How does a protein grip a surface that is oily in the middle and charged around the rim? The target here, a BadM/Rrf2 family transcriptional regulator from Candidatus Kryptonia, poses that problem with helices that present leucines among acidic and basic side chains, next to a C-terminal tail bearing valine and isoleucine. The binder is a 115-residue nanobody. All structures are computed, as is every verdict on binding; nothing is measured.

Target sequence: MPALLSKTTEYGIRAVLYIALNSSKYITTKEIAKELKIPKHFLAKVIQKLVRSKIIYSRRGRNGGFVLRKSPDKLKIIDVVLALEGDELFKKCVLGLPNCSDENPCSVHQNWSVIREQIKQMLSERTLKELLDGEVRI

Starting nanobody: EVQLVESGGGLVQTGDSLRLSCAASGSTSFILAMAWFRQAPGKQRELVARVRVFGKAEYADFAKVRFTISRDTAKQTVYLQMSSLRPEDTAVYYCAVNVQFLNYWGQGTQVTVSS

Predicted structure:
Amino acid sequence: MPALLSKTTEYGIRAVLYIALNSSKYITTKEIAKELKIPKHFLAKVIQKLVRSKIIYSRRGRNGGFVLRKSPDKLKIIDVVLALEGDELFKKCVLGLPNCSDENPCSVHQNWSVIREQIKQMLSERTLKELLDGEVRI
Amino acid sequence: EVQLVESGGGLVQTGDSLRLSCAASGSTSFILAMAWFRQAPGKQRELVARVRVFGKAEYADFAKVRFTISRDTAKQTVYLQMSSLRPEDTAVYYCAVNVQFLNYWGQGTQVTVSS
């Protein structure tokens, strides 16, 4: 499923994880861009979405930067995804057809809408901490 | 690529204490867990202690009272403080870390506890 989430969301999730790993201090855009090897201008747009959606908190000034607004044990994965993809993520036609909707379904819309709802439910059930606990197998 | 270097092992007597250290270097920006395992001769490798990046320390039953895992995130180093050592603690102790969902292992450090 490499096309479900945008590059914006990929970079945003990585940025959120990096900020979470360094939660004892404010993290700057410059530091994130350097560590993740993400173009600064693209990262700035990602960060703007995360601040606007209240995923991260911004402090201005020379020693400013970003910190998570919720701890990883309270930050739901769905909230990060929606902040970066927008509300339309779970409403779009999988084929990209312009007139495909619940009211005018394409040939695969019914099957896709079931899968899409299951994905939404899965993301809604997990915090960042719970996701990492499940996928870190040591 | 991640490199792990264990240190602090050696030969000690029953009742002694040791502190094991494991320093992680290389591509370590996304360490998600750090752990100690041990393997005694003829036995399977077993978890001693683990700390997940957003979690509390977890211990095997034999280690809960006598061993303490801790980490220094600034140095990217994990420690195992071992107290009241017994001959059955004799084993090779391995450091393990998870970086971006991949596990990396050290070469191990020998701990030998004599009577």

Numbering runs sequentially along each chain, with no antibody scheme. At the start, the binder's CDR1 loop lays Phe30 and Leu32 against a patch around target Leu17 and Leu21. Phe54 in CDR2 lies beside them, while CDR3 and the framework meet the target's tail at Val136 to Ile138. Each mutant is compared with the parent sequence, meaning the best design so far.

F30S+G55Q is predicted to compromise binding. In the parent, binder Phe30 covers target Leu17, Tyr18, Leu21 and Leu36, and Gly55 in CDR2 only grazes target Lys129. The mutant has no reliable placement. Losing the ring's nonpolar surface is a plausible cause, but the two substitutions cannot be separated.

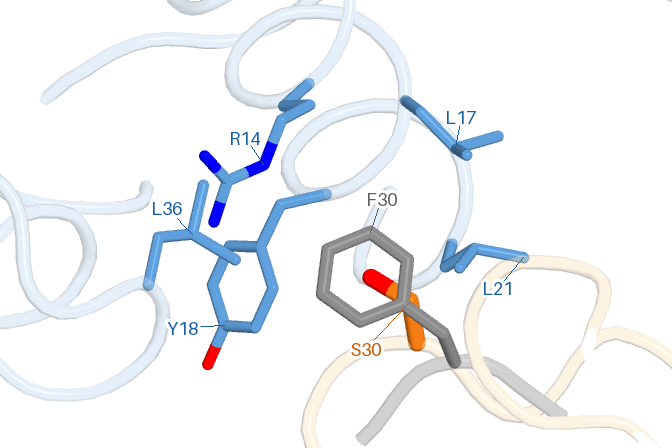
F30S near target Leu17, Tyr18, Leu21 and Leu36, with the old side chain gray, the new one orange and target residues blue. These views use one predicted model apiece and draw its polar contacts as dashes; the discussion ignores those that don't recur across predictions.

With G55S, the modelled complex appears more stable than the parent's. Where glycine hardly reached the target, serine hydrogen-bonds to Lys129. A small hydroxyl seems well suited to this charged rim, adding a polar partner with little bulk. Ser55 joins the parent sequence.

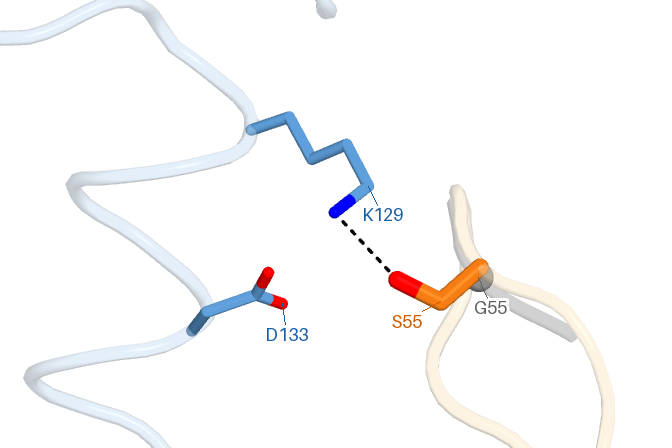
G55S with target Lys129 and Asp133.

For V53T, predicted affinity is lower than the parent's. Both the old and new CDR2 side chains rest on target Leu21. Threonine has nearly valine's shape but trades a methyl for a hydroxyl, which is probably a poor match for a leucine neighbor.

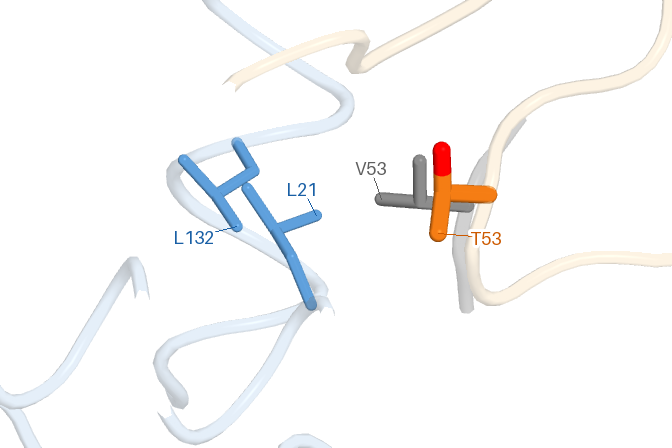
V53T with target Leu21 and Leu132.

A33M appears to weaken computed binding severely. Ala33 in CDR1 only brushes target Val136 and Ile138, and with methionine the binder finds no dependable position. The longer chain may be hard to accommodate in this parent, though the contacts do not show why.

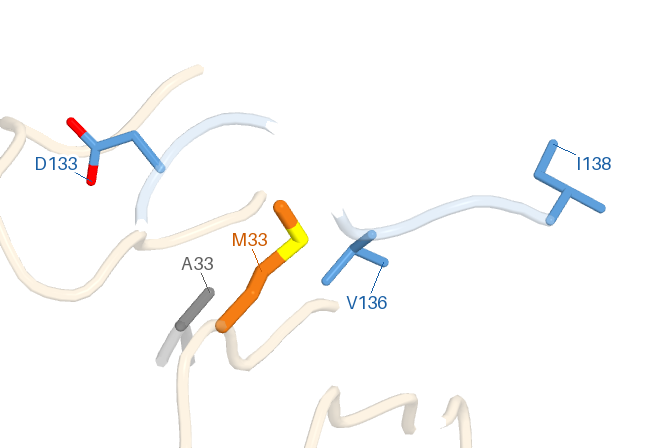
A33M with target Asp133, Val136 and Ile138.

Carrying L32I+A33M+F101W, the complex is predicted to be far less stable. Binder Leu32 normally touches target Leu17, Leu21 and Val136, and Phe101 in CDR3 touches target Leu132, Glu135 and Val136. No convincing complex emerges. Since A33M alone already does this, the result says little about the other two.

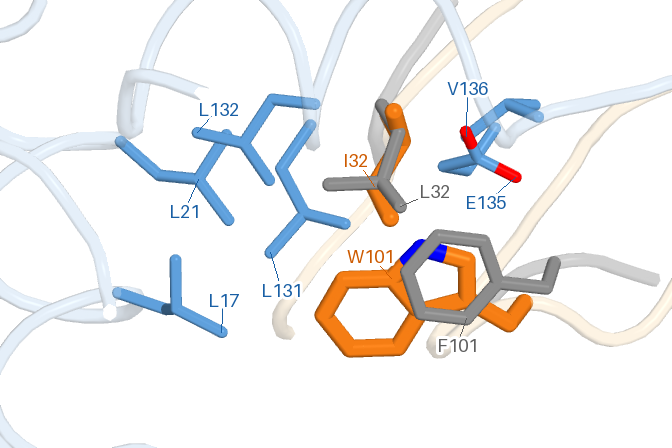
F101W and L32I with target Leu17, Leu21, Leu132, Glu135 and Val136.

The expected affinity of V53I+F54A+N98Q falls far below the parent's. Binder Phe54 spans target Ala20, Leu21, Pro72, Lys129 and Leu132, a reach alanine cannot match. The other substitutions enlarge the residues facing target Leu21 and, from CDR3, Val136. The mutant's placement is uncertain, and the missing ring is only one suspect.

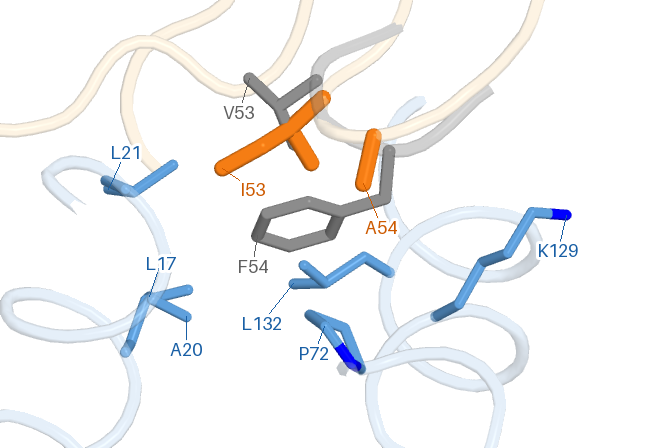
F54A and V53I laid onto the earlier design's pose, with target Ala20, Leu21, Pro72, Lys129 and Leu132.

F30Y+I31Y+N103Y sharply reduces predicted binding, leaving no trustworthy pose. Besides altering binder Phe30 and Ile31, which skims target Leu21, it removes Asn103. That CDR3 residue hydrogen-bonds to the backbone of target Arg137 and lies against Ile138. Lost bonding or added bulk could be responsible.

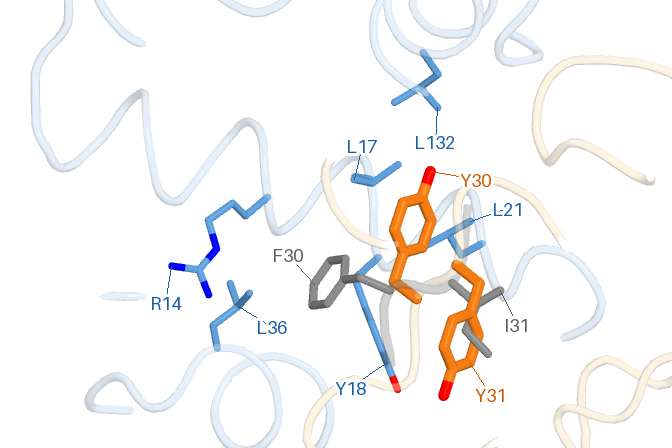
F30Y and I31Y laid onto the earlier design's pose, with target Arg14, Leu17, Tyr18, Leu21 and Leu36.

With L32I alone, the modelled complex looks much less stable. Leucine's contacts with target Leu17, Leu21 and Val136 give way to an unresolved interface. Isoleucine is just as large and oily but branches closer to the backbone, so shape probably matters here.

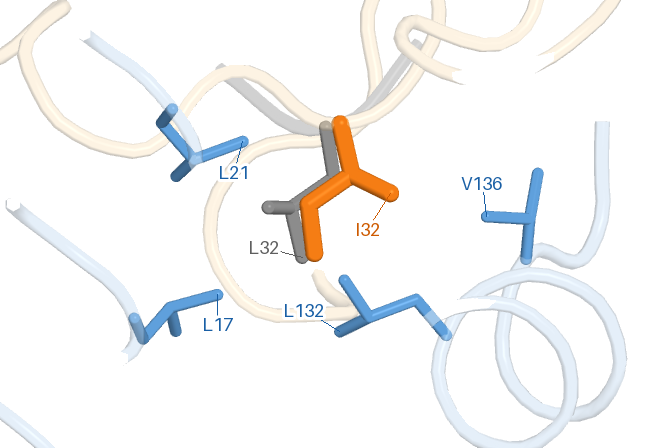
L32I with target Leu17, Leu21, Leu132 and Val136.

Predicted affinity for F101W on its own is far lower. Phenylalanine sits against target Leu132, Glu135 and Val136, whereas the tryptophan mutant cannot be placed with confidence. The larger double ring may not fit between helix and tail.

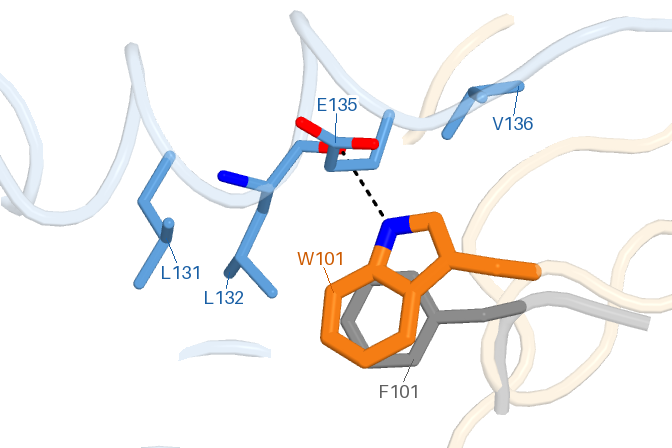
F101W with target Leu131, Leu132, Glu135 and Val136.

S29V+R50Y+F101Y appears very costly to computed binding. It removes the hydroxyl through which binder Ser29 bonds to target Glu35, and replaces Arg50 in CDR2, which packs against target Ile138 and bonds to its backbone. It also adds a hydroxyl to the Phe101 ring. No clear binding mode survives to show which matters most.

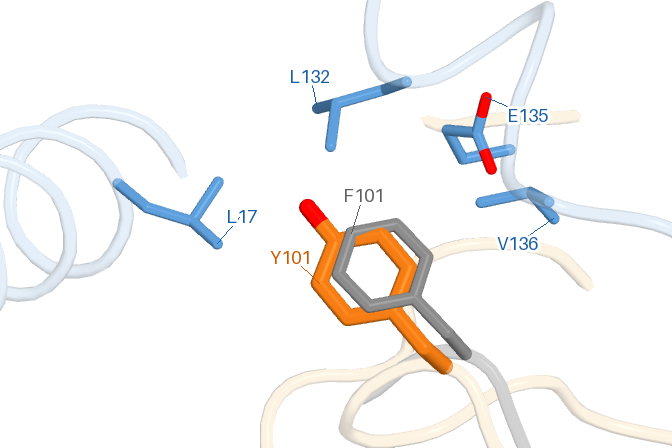
F101Y laid onto the earlier design's pose, with target Leu17, Leu132, Glu135 and Val136.

Carrying I31Y+R52N, the complex is expected to be much less stable, and its geometry is uncertain. Binder Arg52 in CDR2 hydrogen-bonds to the backbone of target Val136, which the shorter asparagine may be unable to reach. But Tyr31 appears in another mutant that fares as poorly, so it could also be the cause.

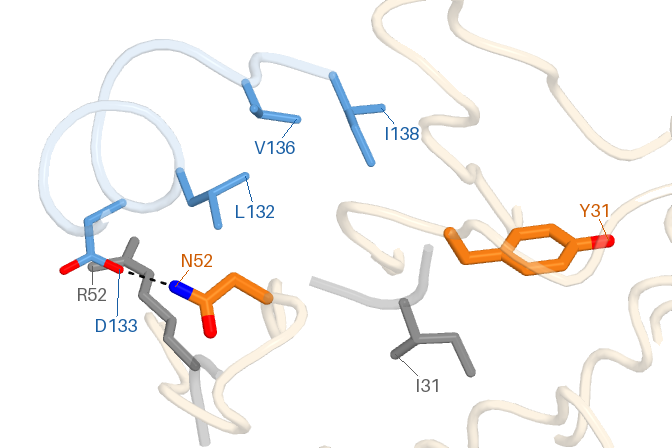
R52N and I31Y with target Leu132, Asp133, Val136 and Ile138.

For F30Y+S55H, modelled affinity is lower. Binder Tyr30 keeps the contacts with target Leu17, Tyr18 and Leu21, adds Leu36, and bonds to the backbone of Arg14. His55 exchanges serine's bond to target Lys129 for one to Asp133 and packs against both, while Ser29 gains packing on target Glu35. The richer contacts do not explain the decline.

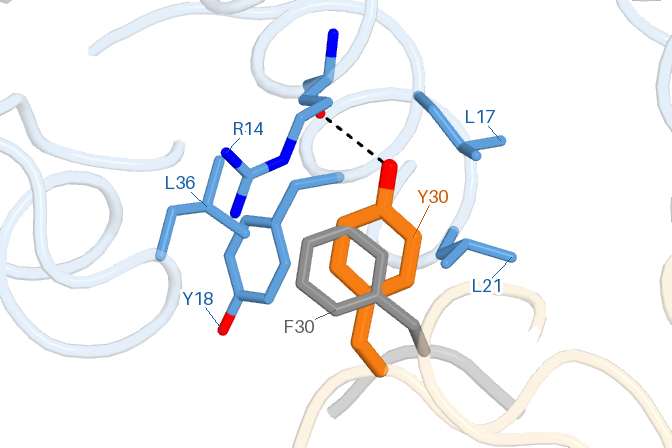
F30Y with target Arg14, Leu17, Tyr18, Leu21 and Leu36.

F30Y by itself also appears to compromise predicted binding. Tyrosine again adds the bond to target Arg14 and the contact with Leu36, and binder Leu32 picks up target Leu132. Perhaps the new bond fails to repay the cost of stripping water from a hydroxyl on this oily patch.

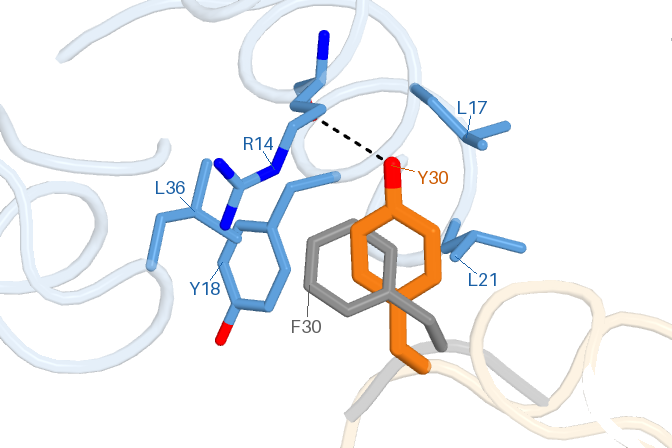
F30Y alone, with target Arg14, Leu17, Tyr18, Leu21 and Leu36.

With F30L+V53P, the computed complex appears more stable. Binder Leu30 keeps target Leu17 and Tyr18 and trades Leu21 for Leu36, while Pro53 maintains valine's contact with Leu21. Binder Leu32 shifts from target Leu21 to Leu132, and Ser29 adds packing and a backbone hydrogen bond at target Glu35. A smaller nonpolar residue may let CDR1 settle, and proline may stiffen CDR2, but neither is tested alone. Both enter the parent sequence.

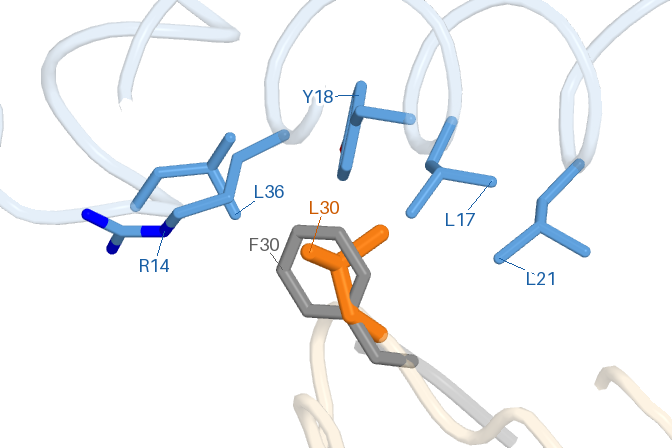
F30L with target Arg14, Leu17, Tyr18, Leu21 and Leu36.

The predicted affinity of S27T+L32A is far below this new parent's, with no credible pose. Ser27 in CDR1 is only on the fringe of target Lys37, whereas Leu32 bridges target Leu132 and Val136. Shortening that bridge is the likelier problem, consistent with the sensitivity to L32I.

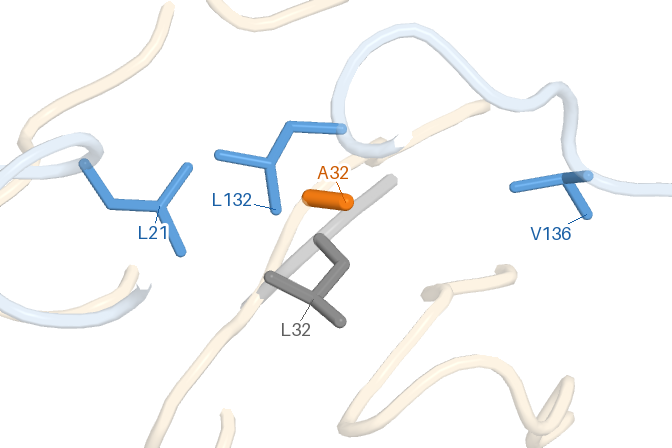
L32A with target Leu21, Leu132 and Val136.

S27R+A35Q is expected to impair binding greatly. Arginine brings positive charge near target Lys37, and glutamine puts a larger, polar group where binder Ala35 meets target Ile138. Either could be unfavorable, and the model offers no firm arrangement to decide between them.

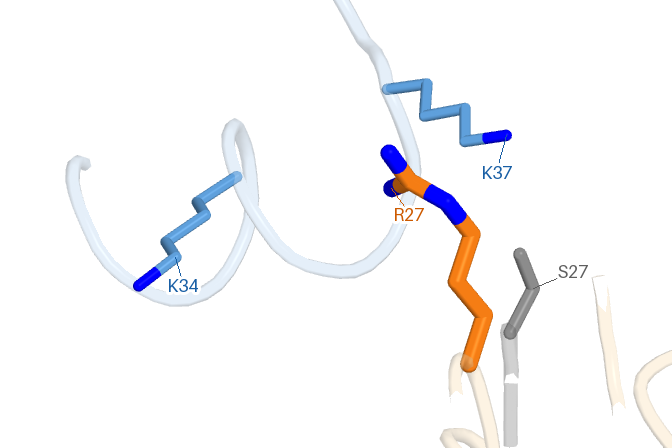
S27R with target Lys34 and Lys37.

Carrying S27D+F54K+F101L, the modelled complex is far less stable and has no well-defined pose. Aspartate might complement target Lys37, but lysine replaces the broadly packed Phe54 with a positive charge near target Lys129. Leucine also shrinks the side chain facing target Leu17, Leu132 and Val136. Losing both rings probably outweighs any charge pairing.

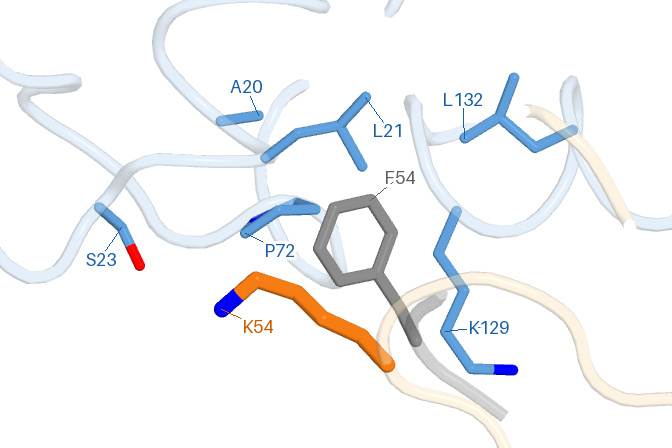
F54K laid onto the earlier design's pose, with target Ala20, Leu21, Pro72, Lys129 and Leu132.

For S29A+A33M+Q100S, predicted affinity is higher. Binder Ala29 gives up serine's hydrogen bonds to target Glu35 but still packs against it and Tyr18. In CDR3, Gln100 merely grazed target Arg14, and Ser100 makes no consistent contact. Met33 now lies against target Val136 and Ile138. Binder Asn98 and Trp105 also gain Ile138 as Arg50 lets go of it, and Arg52 adds a bond to the backbone of target Asp133.

All three substitutions are kept. A33M was strongly disfavored in an earlier parent, so its effect seems to depend on the surrounding sequence, though which change accommodates it is unknown.

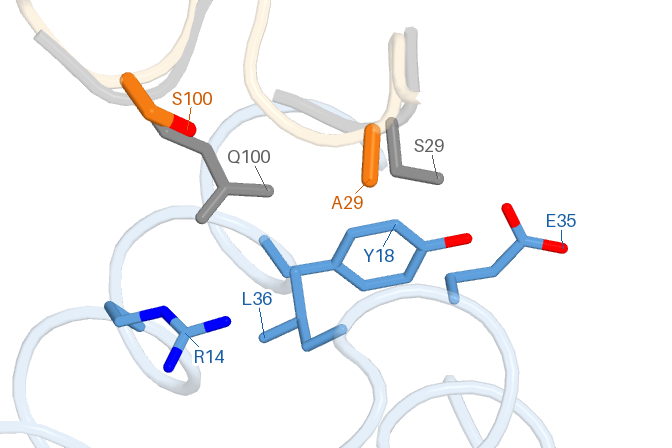
S29A and Q100S with target Arg14, Tyr18, Glu35 and Leu36.

The best design overall carries S29A+F30L+A33M+V53P+G55S+Q100S. It is predicted to bind far better than the starting nanobody, with a confidently modelled interface.

Final nanobody: EVQLVESGGGLVQTGDSLRLSCAASGSTALILMMAWFRQAPGKQRELVARVRPFSKAEYADFAKVRFTISRDTAKQTVYLQMSSLRPEDTAVYYCAVNVSFLNYWGQGTQVTVSS

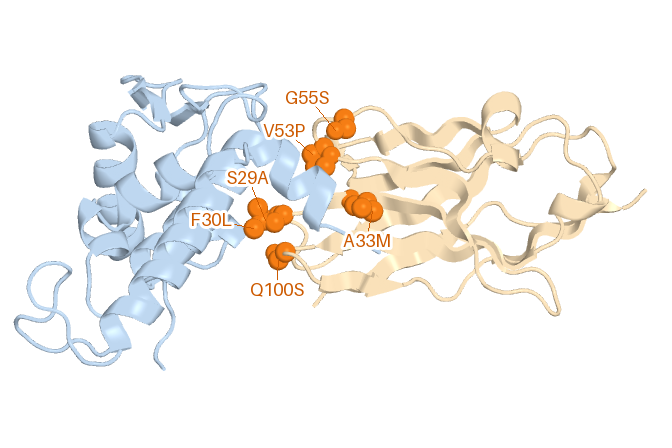
The whole final complex, with the target pale blue, the binder pale orange and side chains that differ from the start as orange spheres.

The predictions favor closely fitted nonpolar side chains at the center of this site. On the binder, that means Leu30 against target Leu17, Tyr18 and Leu36, Leu32 across Leu132 and Val136, and a compact nonpolar residue at 53 against Leu21. Phenylalanines at 54 and 101 flank target Leu132, and every mutant replacing either fares much worse, although only F101W is tested alone. Target Ile138 is surrounded by binder Met33, Phe37, Ala96, Asn98, Asn103 and Trp105.

At the rim, the models favor a small hydroxyl at binder position 55 for target Lys129 and Asp133, while Arg52 and Asn103 bond to the target's backbone in and near the tail. They disfavor added hydroxyls at 30 and 53, altered branching at 32 and a larger ring at 101. Methionine at 33 is favored only in the company of other substitutions, and an extra hydrogen bond is no guarantee of better predicted binding.